# An antibody Fv against an ArsR family transcriptional regulator

A lysine on one of the target's helices stood out at this site, its side chain surrounded by heavy-chain loops. The target was an ArsR family transcriptional regulator from Sphingomonadales, and the binder was an antibody Fv. All structures were predicted, and each effect came from comparing computed interfaces, with nothing measured.

Target sequence: MDQDKAVAALAALAQETRLSVFRLLIKVGPDGMIAGAVADAMDVPPSTMSHHLAKLELAGLVTSWRTSRQIHYAADYAGMQALLTFLMADCCQGDPRACADLLSTIACDAVGEDEGACARSGAK

Starting design: VH: EVQLVQSGAEVKKPGSSVKVSCKASGYTGKGYDISWVRQAPGQGLEWMGEIIPIAGKRYYAQKFQGRVTITADESTSTAYMELSSLRSEDTAVYYCARSLDPLDDGFAYWGQGTLVTVSS VL: NFMLTQPHSVSESPGKTVTISCTRSSGSIGGRSVQWYQQRPGSAPTTVIYRDDKRPSGVPDRFSGSIDSSSNSASLTISGLKTEDEADYYCQSAAILIPLLVFGGGTKLTVL

Predicted starting complex, target first:
């Protein structure tokens, strides 16, 4: 991801409704939601929500697909990963373990405390 | 005004199941998460799981995975929590709690609680 | 999984200020929002702070919430302490990557 794409992605997220929509789609996972359900969840008119979803899709933050007459949206995890990777570039210059510790800490929240790197917070 | 009204107290035998209801009165049907939280006598609050009705997604604490089922009926604005294979340590007050926003990690409204007593 | 650790009890005199801490064992405290609930004996919890530092309508402004990233903790501060503030207080937050909510162990506030 280059800087122009990163700026476009950040600009797409720099709006309250679009940020909330993106966070909701992350929360519900790759099965996603139909556009009408997203609009209802945000208490926003369908035409307004279609505009927001289109902006997020153009920025590479959501993907869409059609089933019958319904359009589904899900977070684009590859797009999210690309943006986060761009923002975290060179973050470990002074201490390579700082970035590794952050990722290890987040992973420990997701898995049991007895996994290898996770045991260090209680064992060291 | 939104109020969460739960079903009445229950006395259950070990090995049975209980199903507690939580009805939102004055509810408008907007997007929200509904969680179930329990409190054993003299103990703290323990999160059991949640449902996102509009997305049809359910999430359970690992401790209750396989024993708890959370459902919702949006046409009646009612959520349900069913806990199976009851043990005496499941004796607790069970609360439903609701966020105001589907992205909130917390709750704006709490039900009055339902005492479930599990005894021989 | 992570834990939220609170002191078991705190006490203070009417009119004074009390602070209840909530320390997160793993993951950044700032990574997910922190809520505070008040529970009086025999009653359901009520929300006094949400999204770290916001008060619901009807909660007095003498209740405040804060985050301290350096100690990886949140705090509930109650100024101008009143006898009706005597209750149990719980902090609550979420895991960063999985849908898991966690409560602190609770703090009994005694107003002497």
């Amino acid at each position: 991801m280059d800087q122009d794409k990163a700026v476009a992605a950040l600009a797409a997220l720099a709006q309250e409704t679009r940020l909330s929509v993106f966070r909701l789609l992350i929360k519900v996972g790759p099965d996603g939601m139909i556009a009408g359900a997203v609009a209802d969840a945000m208490d926003v008119p369908p035409s307004t929500m279609s505009h927001h979803l289109a902006k997020l899709e153009l920025a590479g933050l959501v993907t869409s697909w059609r089933t019958s007459r319904q359009i589904h949206y899900a977070a684009d995890y590859a797009g999210m990963q690309a943006l986060l990777t761009f923002l975290m570039a060179d973050c470990c210059q002074g201490d390579p373990r700082a970035c590794a510790d952050l990722l290890s800490t987040i992973a420990c929240d997701a898995v049991g405390e007895d996994e290898g790197a996770c045991a260090r917070s209680g064992a060291k | 005004e939104v109020q969460l009204v739960q079903s009445g107290a229950e006395v259950k035998k070990p090995g049975s199941s209980v199903k507690v209801s939580c009805k939102a009165s004055g509810y408008t049907g907007k997007g929200y998460d509904i969680s179930w939280v329990r409190q054993a006598p003299g103990q703290g609050l323990e999160w059991m799981g949640e449902i996102i009705p509009i997305a049809g997604k359910r999430y359970y604490a690992q401790k209750f995975q396989g024993r708890v089922t959370i459902t919702a009926d949006e046409s009646t604005s009612t959520a349900y929590m069913e806990l199976s294979s009851l043990r005496s340590e499941d004796t607790a007050v069970y609360y439903c709690a609701r966020s105001l926003d589907p992205l909130d990690d917390g709750f704006a409204y709490w039900g009055q609680g339902t005492l479930v007593t599990v005894s021989s | 999984n992570f834990m939220l650790t609170q002191p078991h009890s705190v006490s203070e005199s009417p009119g004074k200020t009390v602070t209840i801490s909530c320390t997160r064992s793993s993951g950044s405290i700032g990574g997910r929002s922190v809520q505070w609930y008040q529970q009086r004996p025999g009653s359901a919890p009520t929300t006094v702070i949400y999204r770290d530092d916001k008060r619901p309508s009807g909660v007095p402004d003498r209740f405040s919430g804060s985050i301290d990233s350096s100690s990886n903790s949140a705090s509930l501060t109650i100024s101008g302490l009143k006898t009706e503030d005597e209750a149990d207080y719980y902090c609550q937050s979420a895991a960063i990557l999985i849908p898991l909510l966690v409560f602190g162990g609770g703090t009994k506030l005694t107003v002497l």

Binder residues are marked HC (heavy chain) or LC (light chain), and unmarked residues belong to the target. Numbering is sequential along each chain and follows no antibody scheme.

In the starting model that lysine, Lys27, formed salt bridges with HC Asp33 and HC Glu50, lay against HC Ile52 and hydrogen-bonded to the backbone of HC Pro102. CDR-H2 also covered Val28, Met33, Ala37 and Ala41, while the light chain lay around Ile106 and Asp109. Each variant was compared with the working design, the best one up to that point.

## The acidic residues around Lys27

HC Asp33Thr removed a CDR-H1 carboxylate that had been paired with Lys27. The variant was predicted to engage the target far more strongly than the starting design did, and it became the working design. The threonine only grazed Lys27, and HC Ala55 lost its contact with Val28, so the contacts did not explain the gain. Possibly, burying the aspartate close to HC Glu50 had cost more than its salt bridge repaid.

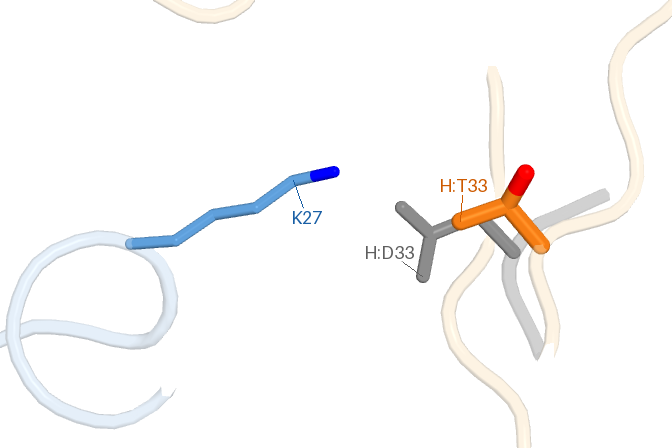
HC Asp33Thr is shown with the old side chain in gray, the new one in orange and target Lys27 in blue. Each close-up shows one of several predicted models, with close polar atoms joined by dashes; the description keeps to bonds found in a majority of the models.

HC Glu50Tyr put an aromatic ring in place of the other acid paired with Lys27. Predicted affinity stayed about the same, and the glutamate was retained. The tyrosine rested against the lysine, the pose shifted, and HC Ala55 regained Val28. The added packing may have offset the lost charge pair.

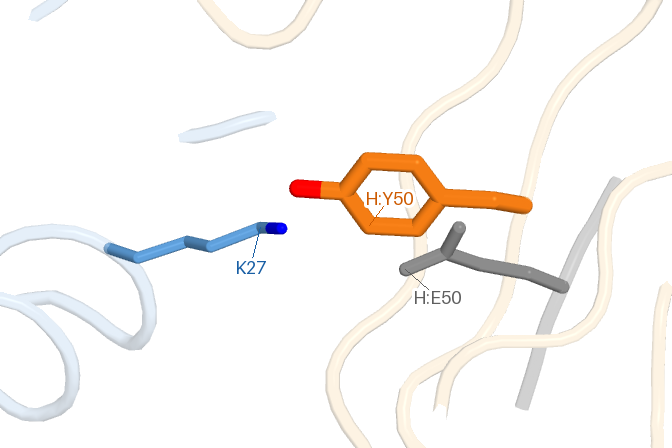
HC Glu50Tyr is shown beside target Lys27.

## The light-chain edge and the CDR-H1 and CDR-H2 face

LC Gly27Thr added a side chain in CDR-L1, where the glycine had only brushed Thr105. Swapping in threonine left the Fv about as good a binder in the prediction, and the mutation was not kept. The threonine settled against Thr105, while HC Lys57 lost a hydrogen bond to the Val28 backbone. The gain and the loss may have cancelled.

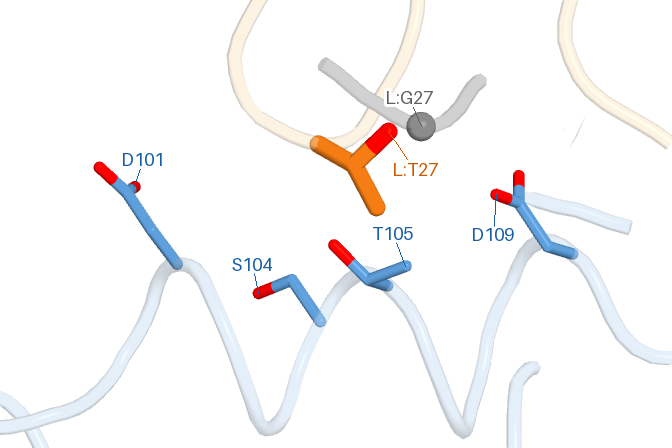
LC Gly27Thr is shown with target Asp101, Ser104, Thr105 and Asp109.

HC Ile54Gln and HC Ala55Met together changed neighbouring CDR-H2 residues that had rested on Ala37 and Met33, respectively. The consequence for predicted binding was a large loss, and both were dropped. The methionine reached across Leu24, Val28 and Met33, but the glutamine hardly met Ala37. HC Gly31 gained a backbone-to-backbone hydrogen bond with Ala41, and HC Lys30 lost its packing and salt bridge with Asp40. A polar amide may have suited the alanine surface poorly, or the methionine may have crowded the loop, but neither mutation was tested alone.

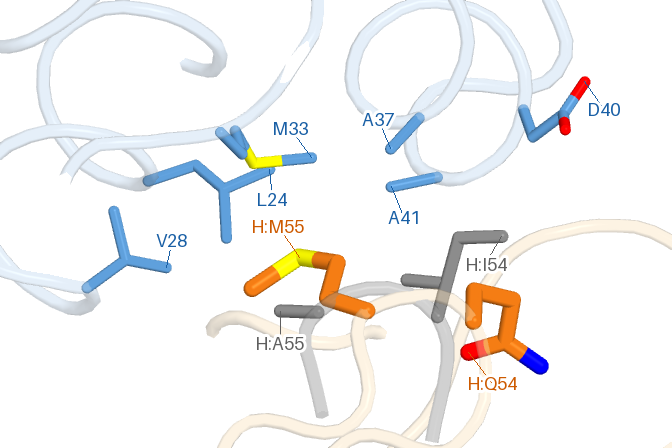
HC Ile54Gln and HC Ala55Met are shown with target Leu24, Val28, Met33, Ala37, Asp40 and Ala41.

HC Gly31Ile and HC Ala55Lys enlarged a glycine that had skimmed Asp40 and Ala41 and the alanine that sat on Met33. This variant was predicted to engage the target far less strongly than the working design did, and it was set aside. The model could not place the binder reliably, so no new contacts could be read and neither mutation could be singled out from this result.

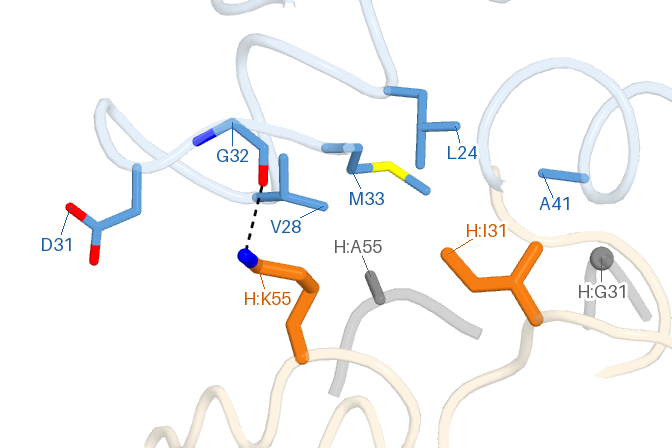
HC Gly31Ile and HC Ala55Lys are shown with target residues including Val28, Asp31, Met33 and Ala41.

LC Ile96Leu moved the branch point of a CDR-L3 residue that had lain against Asp109 and hydrogen-bonded to it through the backbone. Computed affinity was essentially unchanged, so the isoleucine stayed. The pose shifted, leaving the leucine in only faint contact with Thr105. This edge of the interface apparently allowed more than one arrangement.

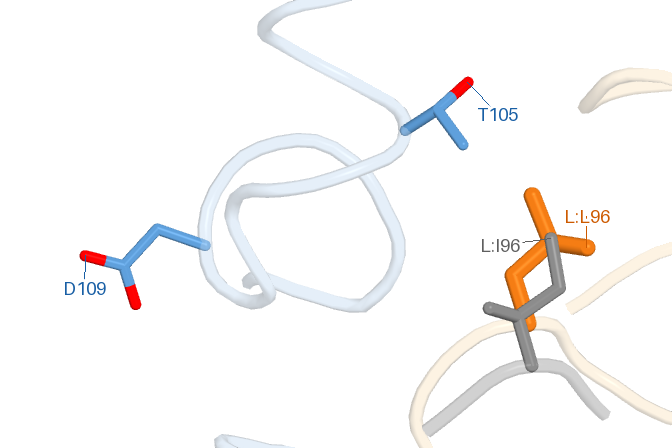
LC Ile96Leu is shown with target Thr105 and Asp109.

HC Lys57Met removed the charge from a CDR-H2 residue that had leaned on Val28 and hydrogen-bonded to its backbone. Swapping in methionine left the Fv a weaker predicted binder, and the lysine was kept. The methionine touched Lys27 and Val28, and HC Ala55 also reached Val28. A thioether cannot donate a hydrogen bond, and the extra nonpolar contact probably did not make up for losing the amine.

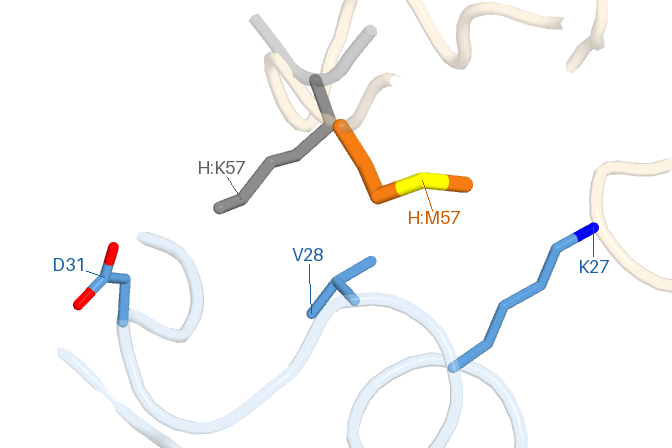
HC Lys57Met is shown with target Lys27, Val28 and Asp31.

HC Gly31Ile was then made alone, at the CDR-H1 glycine lying just within reach of Asp40 and Ala41. Its consequence was much worse modelled binding, and it was not carried forward. The isoleucine found no lasting partner on the target. HC Lys30 lost its salt bridge to Asp40, and HC Pro102 lost its backbone hydrogen bond to Lys27. A branched side chain probably disturbed a loop shape or close approach that glycine allowed. This mutation could account for the earlier loss with HC Ala55Lys, whose own effect remained unknown.

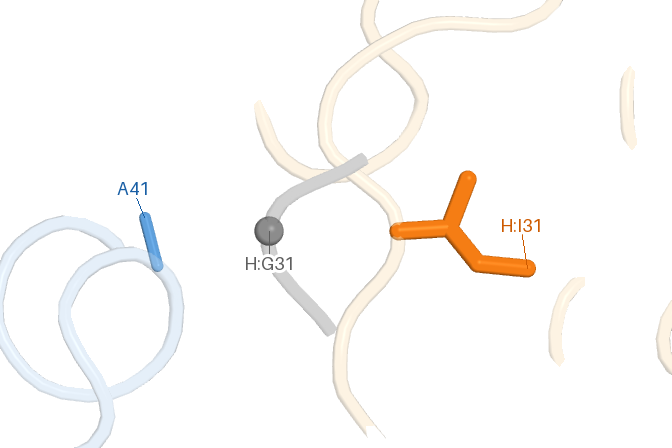
HC Gly31Ile is shown beside target Ala41.

HC Ile54Val trimmed one carbon from the side chain resting on Ala37. The variant was predicted to engage the target more strongly than the working design did, and it took over that role. The valine met both Ala37 and Ala41. These small residues, a helical turn apart, seemed to suit a compact nonpolar partner, a reading also consistent with the result for the glutamine-containing pair.

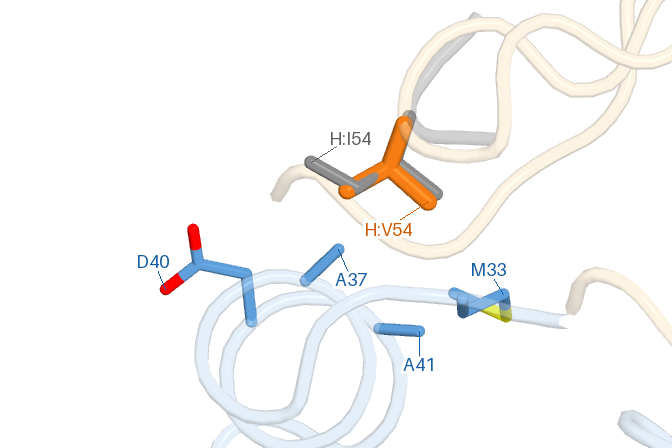
HC Ile54Val is shown with target Met33, Ala37, Asp40 and Ala41.

## The outer loops and the flank of Lys27

HC Tyr27Glu and LC Ala95Ser changed residues in marginal contact with Asp43 and Asp109, respectively. Predicted affinity stayed about level, and neither was adopted. The serine hydrogen-bonded to Asp109, while the glutamate had no stable target contact. A hydrogen bond that merely replaces one to water often adds little, although opposing effects of the two mutations could not be excluded.

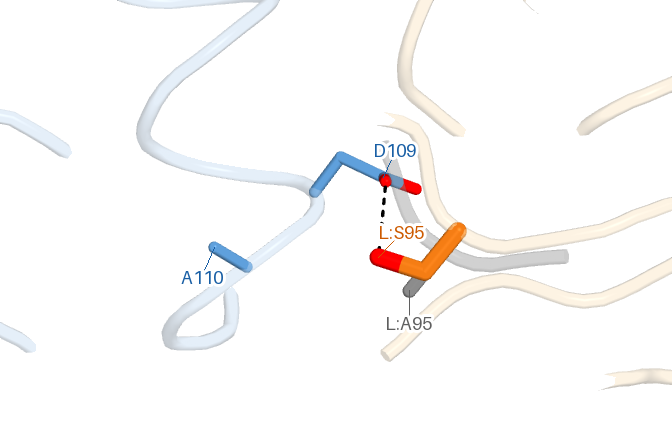
LC Ala95Ser is shown with target Asp109 and Ala110.

HC Ile52Gln placed an amide where the CDR-H2 isoleucine had lain against Lys27. The swap left the Fv a far weaker binder in the model, and the isoleucine was retained. The glutamine still contacted Lys27, and HC Lys57 gained a salt bridge with Asp31, but HC Val54 came away from Ala41 and HC Pro102 from Leu24. The isoleucine probably gave the lysine's hydrocarbon stem a firm nonpolar support and helped seat the surrounding loops.

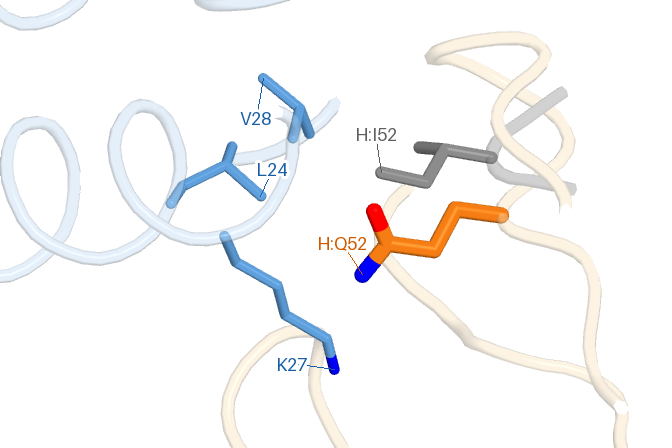
HC Ile52Gln is shown with target Leu24, Lys27 and Val28.

LC Ser28Gln lengthened a CDR-L1 side chain that had scarcely reached Thr105. Predicted binding held about steady, and the working design was unchanged. The glutamine made the same glancing contact, which suggested that its extra length went mostly into solvent.

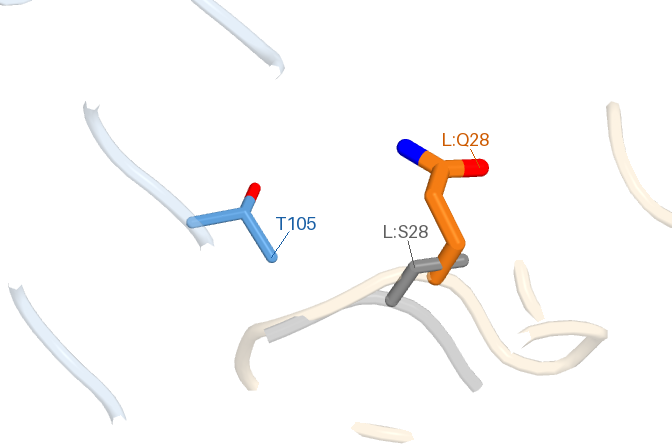
LC Ser28Gln is shown beside target Thr105.

## The CDR3 loops and the target's aspartates

HC Phe107Leu and LC Pro99Val altered residues in CDR-H3 and CDR-L3, neither of which had touched the target consistently. The variant was predicted to engage the target more strongly than the working design did, and both mutations were carried forward. The valine now lay against Lys27, while the leucine still had no regular target contact. The added packing offered one explanation, but removing the proline or the phenylalanine ring might also have adjusted the loops, so the gain belonged to the pair.

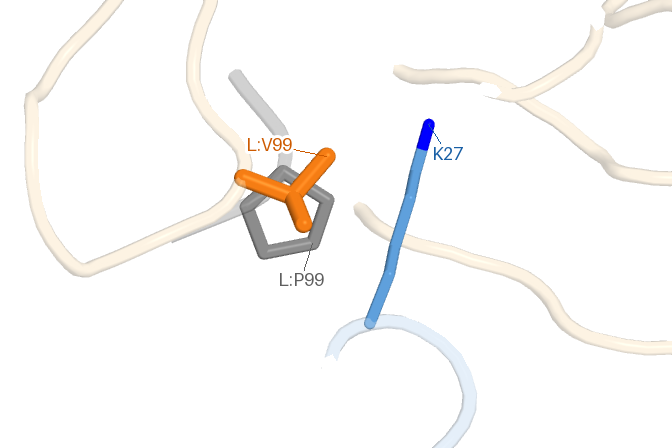
LC Pro99Val is shown beside target Lys27.

LC Leu97Met put a longer, more flexible side chain where the CDR-L3 leucine had rested on Ile106. Computed affinity remained about the same, and the leucine stayed. The methionine kept Ile106 and added packing and a backbone hydrogen bond with Asp109. As with the serine at LC position 95, closer contact with this aspartate seemed to be worth little.

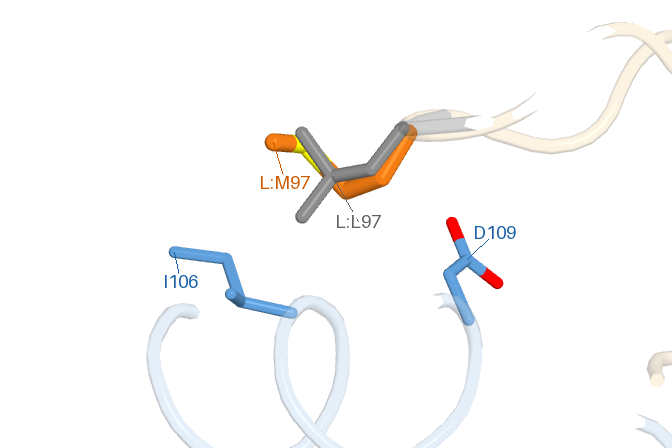
LC Leu97Met is shown with target Ile106 and Asp109.

LC Val99Tyr enlarged the newly introduced residue adjoining Lys27. Swapping in tyrosine left the Fv a weaker predicted binder, so the valine was kept. The ring also lay against Lys27, and the contacts alone did not explain the drop. The space may simply have suited a smaller side chain.

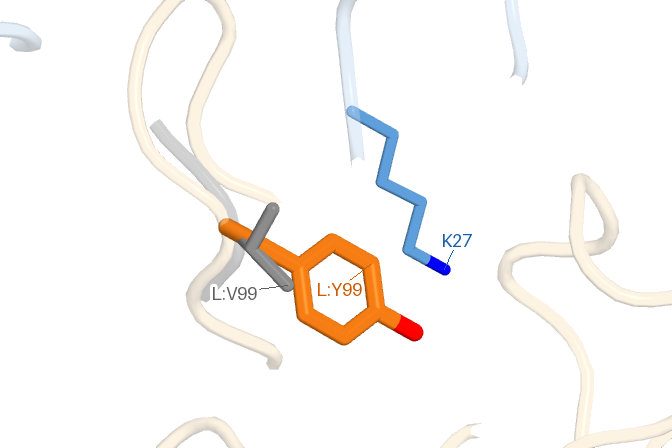
LC Val99Tyr is shown beside target Lys27.

HC Lys30Arg and LC Ala95Phe replaced a lysine that had packed and paired with Asp40 and an alanine at the fringe of Asp109. They had little consequence for predicted binding, and neither was adopted. The arginine preserved the lysine's interactions, the phenylalanine lay against Asp109, and LC Arg32 no longer sat close to the like charge of Arg23. The arginine was plausibly a conservative substitute, but the contacts did not show why the other changes brought no net gain.

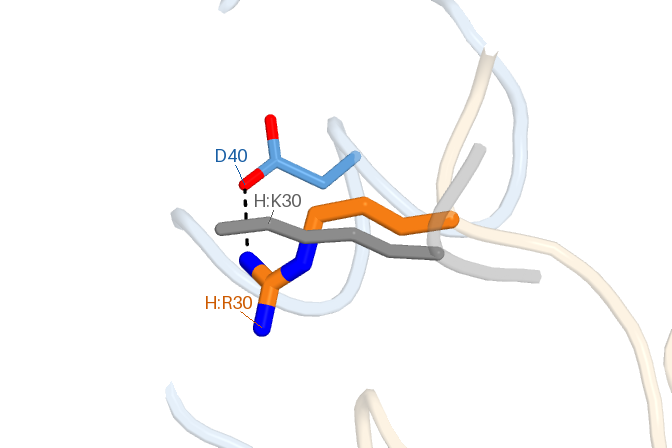
HC Lys30Arg is shown beside target Asp40.

## The whole interface

The best design overall carried HC Asp33Thr, HC Ile54Val, HC Phe107Leu and LC Pro99Val. It ranked far above the start in predicted binding, and its interface was modelled with confidence.

Final design: VH: EVQLVQSGAEVKKPGSSVKVSCKASGYTGKGYTISWVRQAPGQGLEWMGEIIPVAGKRYYAQKFQGRVTITADESTSTAYMELSSLRSEDTAVYYCARSLDPLDDGLAYWGQGTLVTVSS VL: NFMLTQPHSVSESPGKTVTISCTRSSGSIGGRSVQWYQQRPGSAPTTVIYRDDKRPSGVPDRFSGSIDSSSNSASLTISGLKTEDEADYYCQSAAILIVLLVFGGGTKLTVL

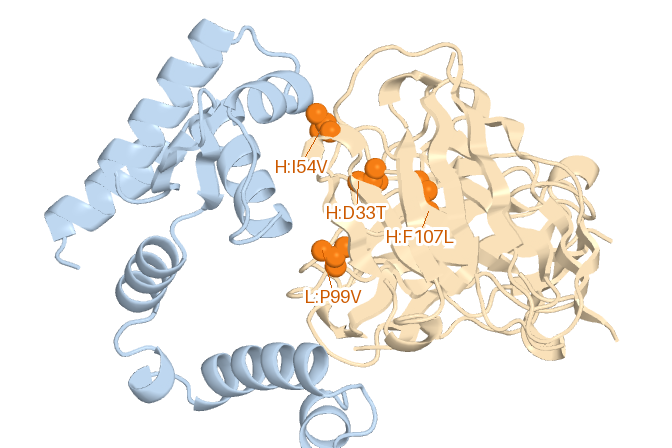
The final complex is shown with the target in pale blue, the binder in pale orange and the side chains that differ from the start as orange spheres.

The predictions favored a largely nonpolar collar around Lys27, with isoleucine at HC 52, the backbone of HC Pro102 accepting a hydrogen bond, and HC Tyr59 bonding to the lysine's backbone. Valine at LC 99 joined that collar and was favored in combination with leucine at HC 107. HC Glu50 supplied a counter-charge, although tyrosine served about as well, and threonine was much preferred to an acid at HC 33.

Beyond the lysine, the predictions favored a compact hydrophobic residue at HC 54 against Ala37 and Ala41, a lysine at HC 57 to reach the Val28 backbone, and glycine at HC 31. The best design also kept a positive charge at HC 30 facing Asp40, HC Leu103 on Ser20 and Arg23, and LC Leu97 on Ile106.

They disfavored glutamine at HC 52, isoleucine at HC 31, methionine at HC 57 and tyrosine at LC 99. Larger residues at HC 55 appeared only in poorly ranked pairs, which left alanine the cautious choice over Met33. Variants that added light-chain contacts with Thr105 or Asp109 brought no predicted benefit, so the fit around Lys27 and the nearby nonpolar surface appeared to matter most.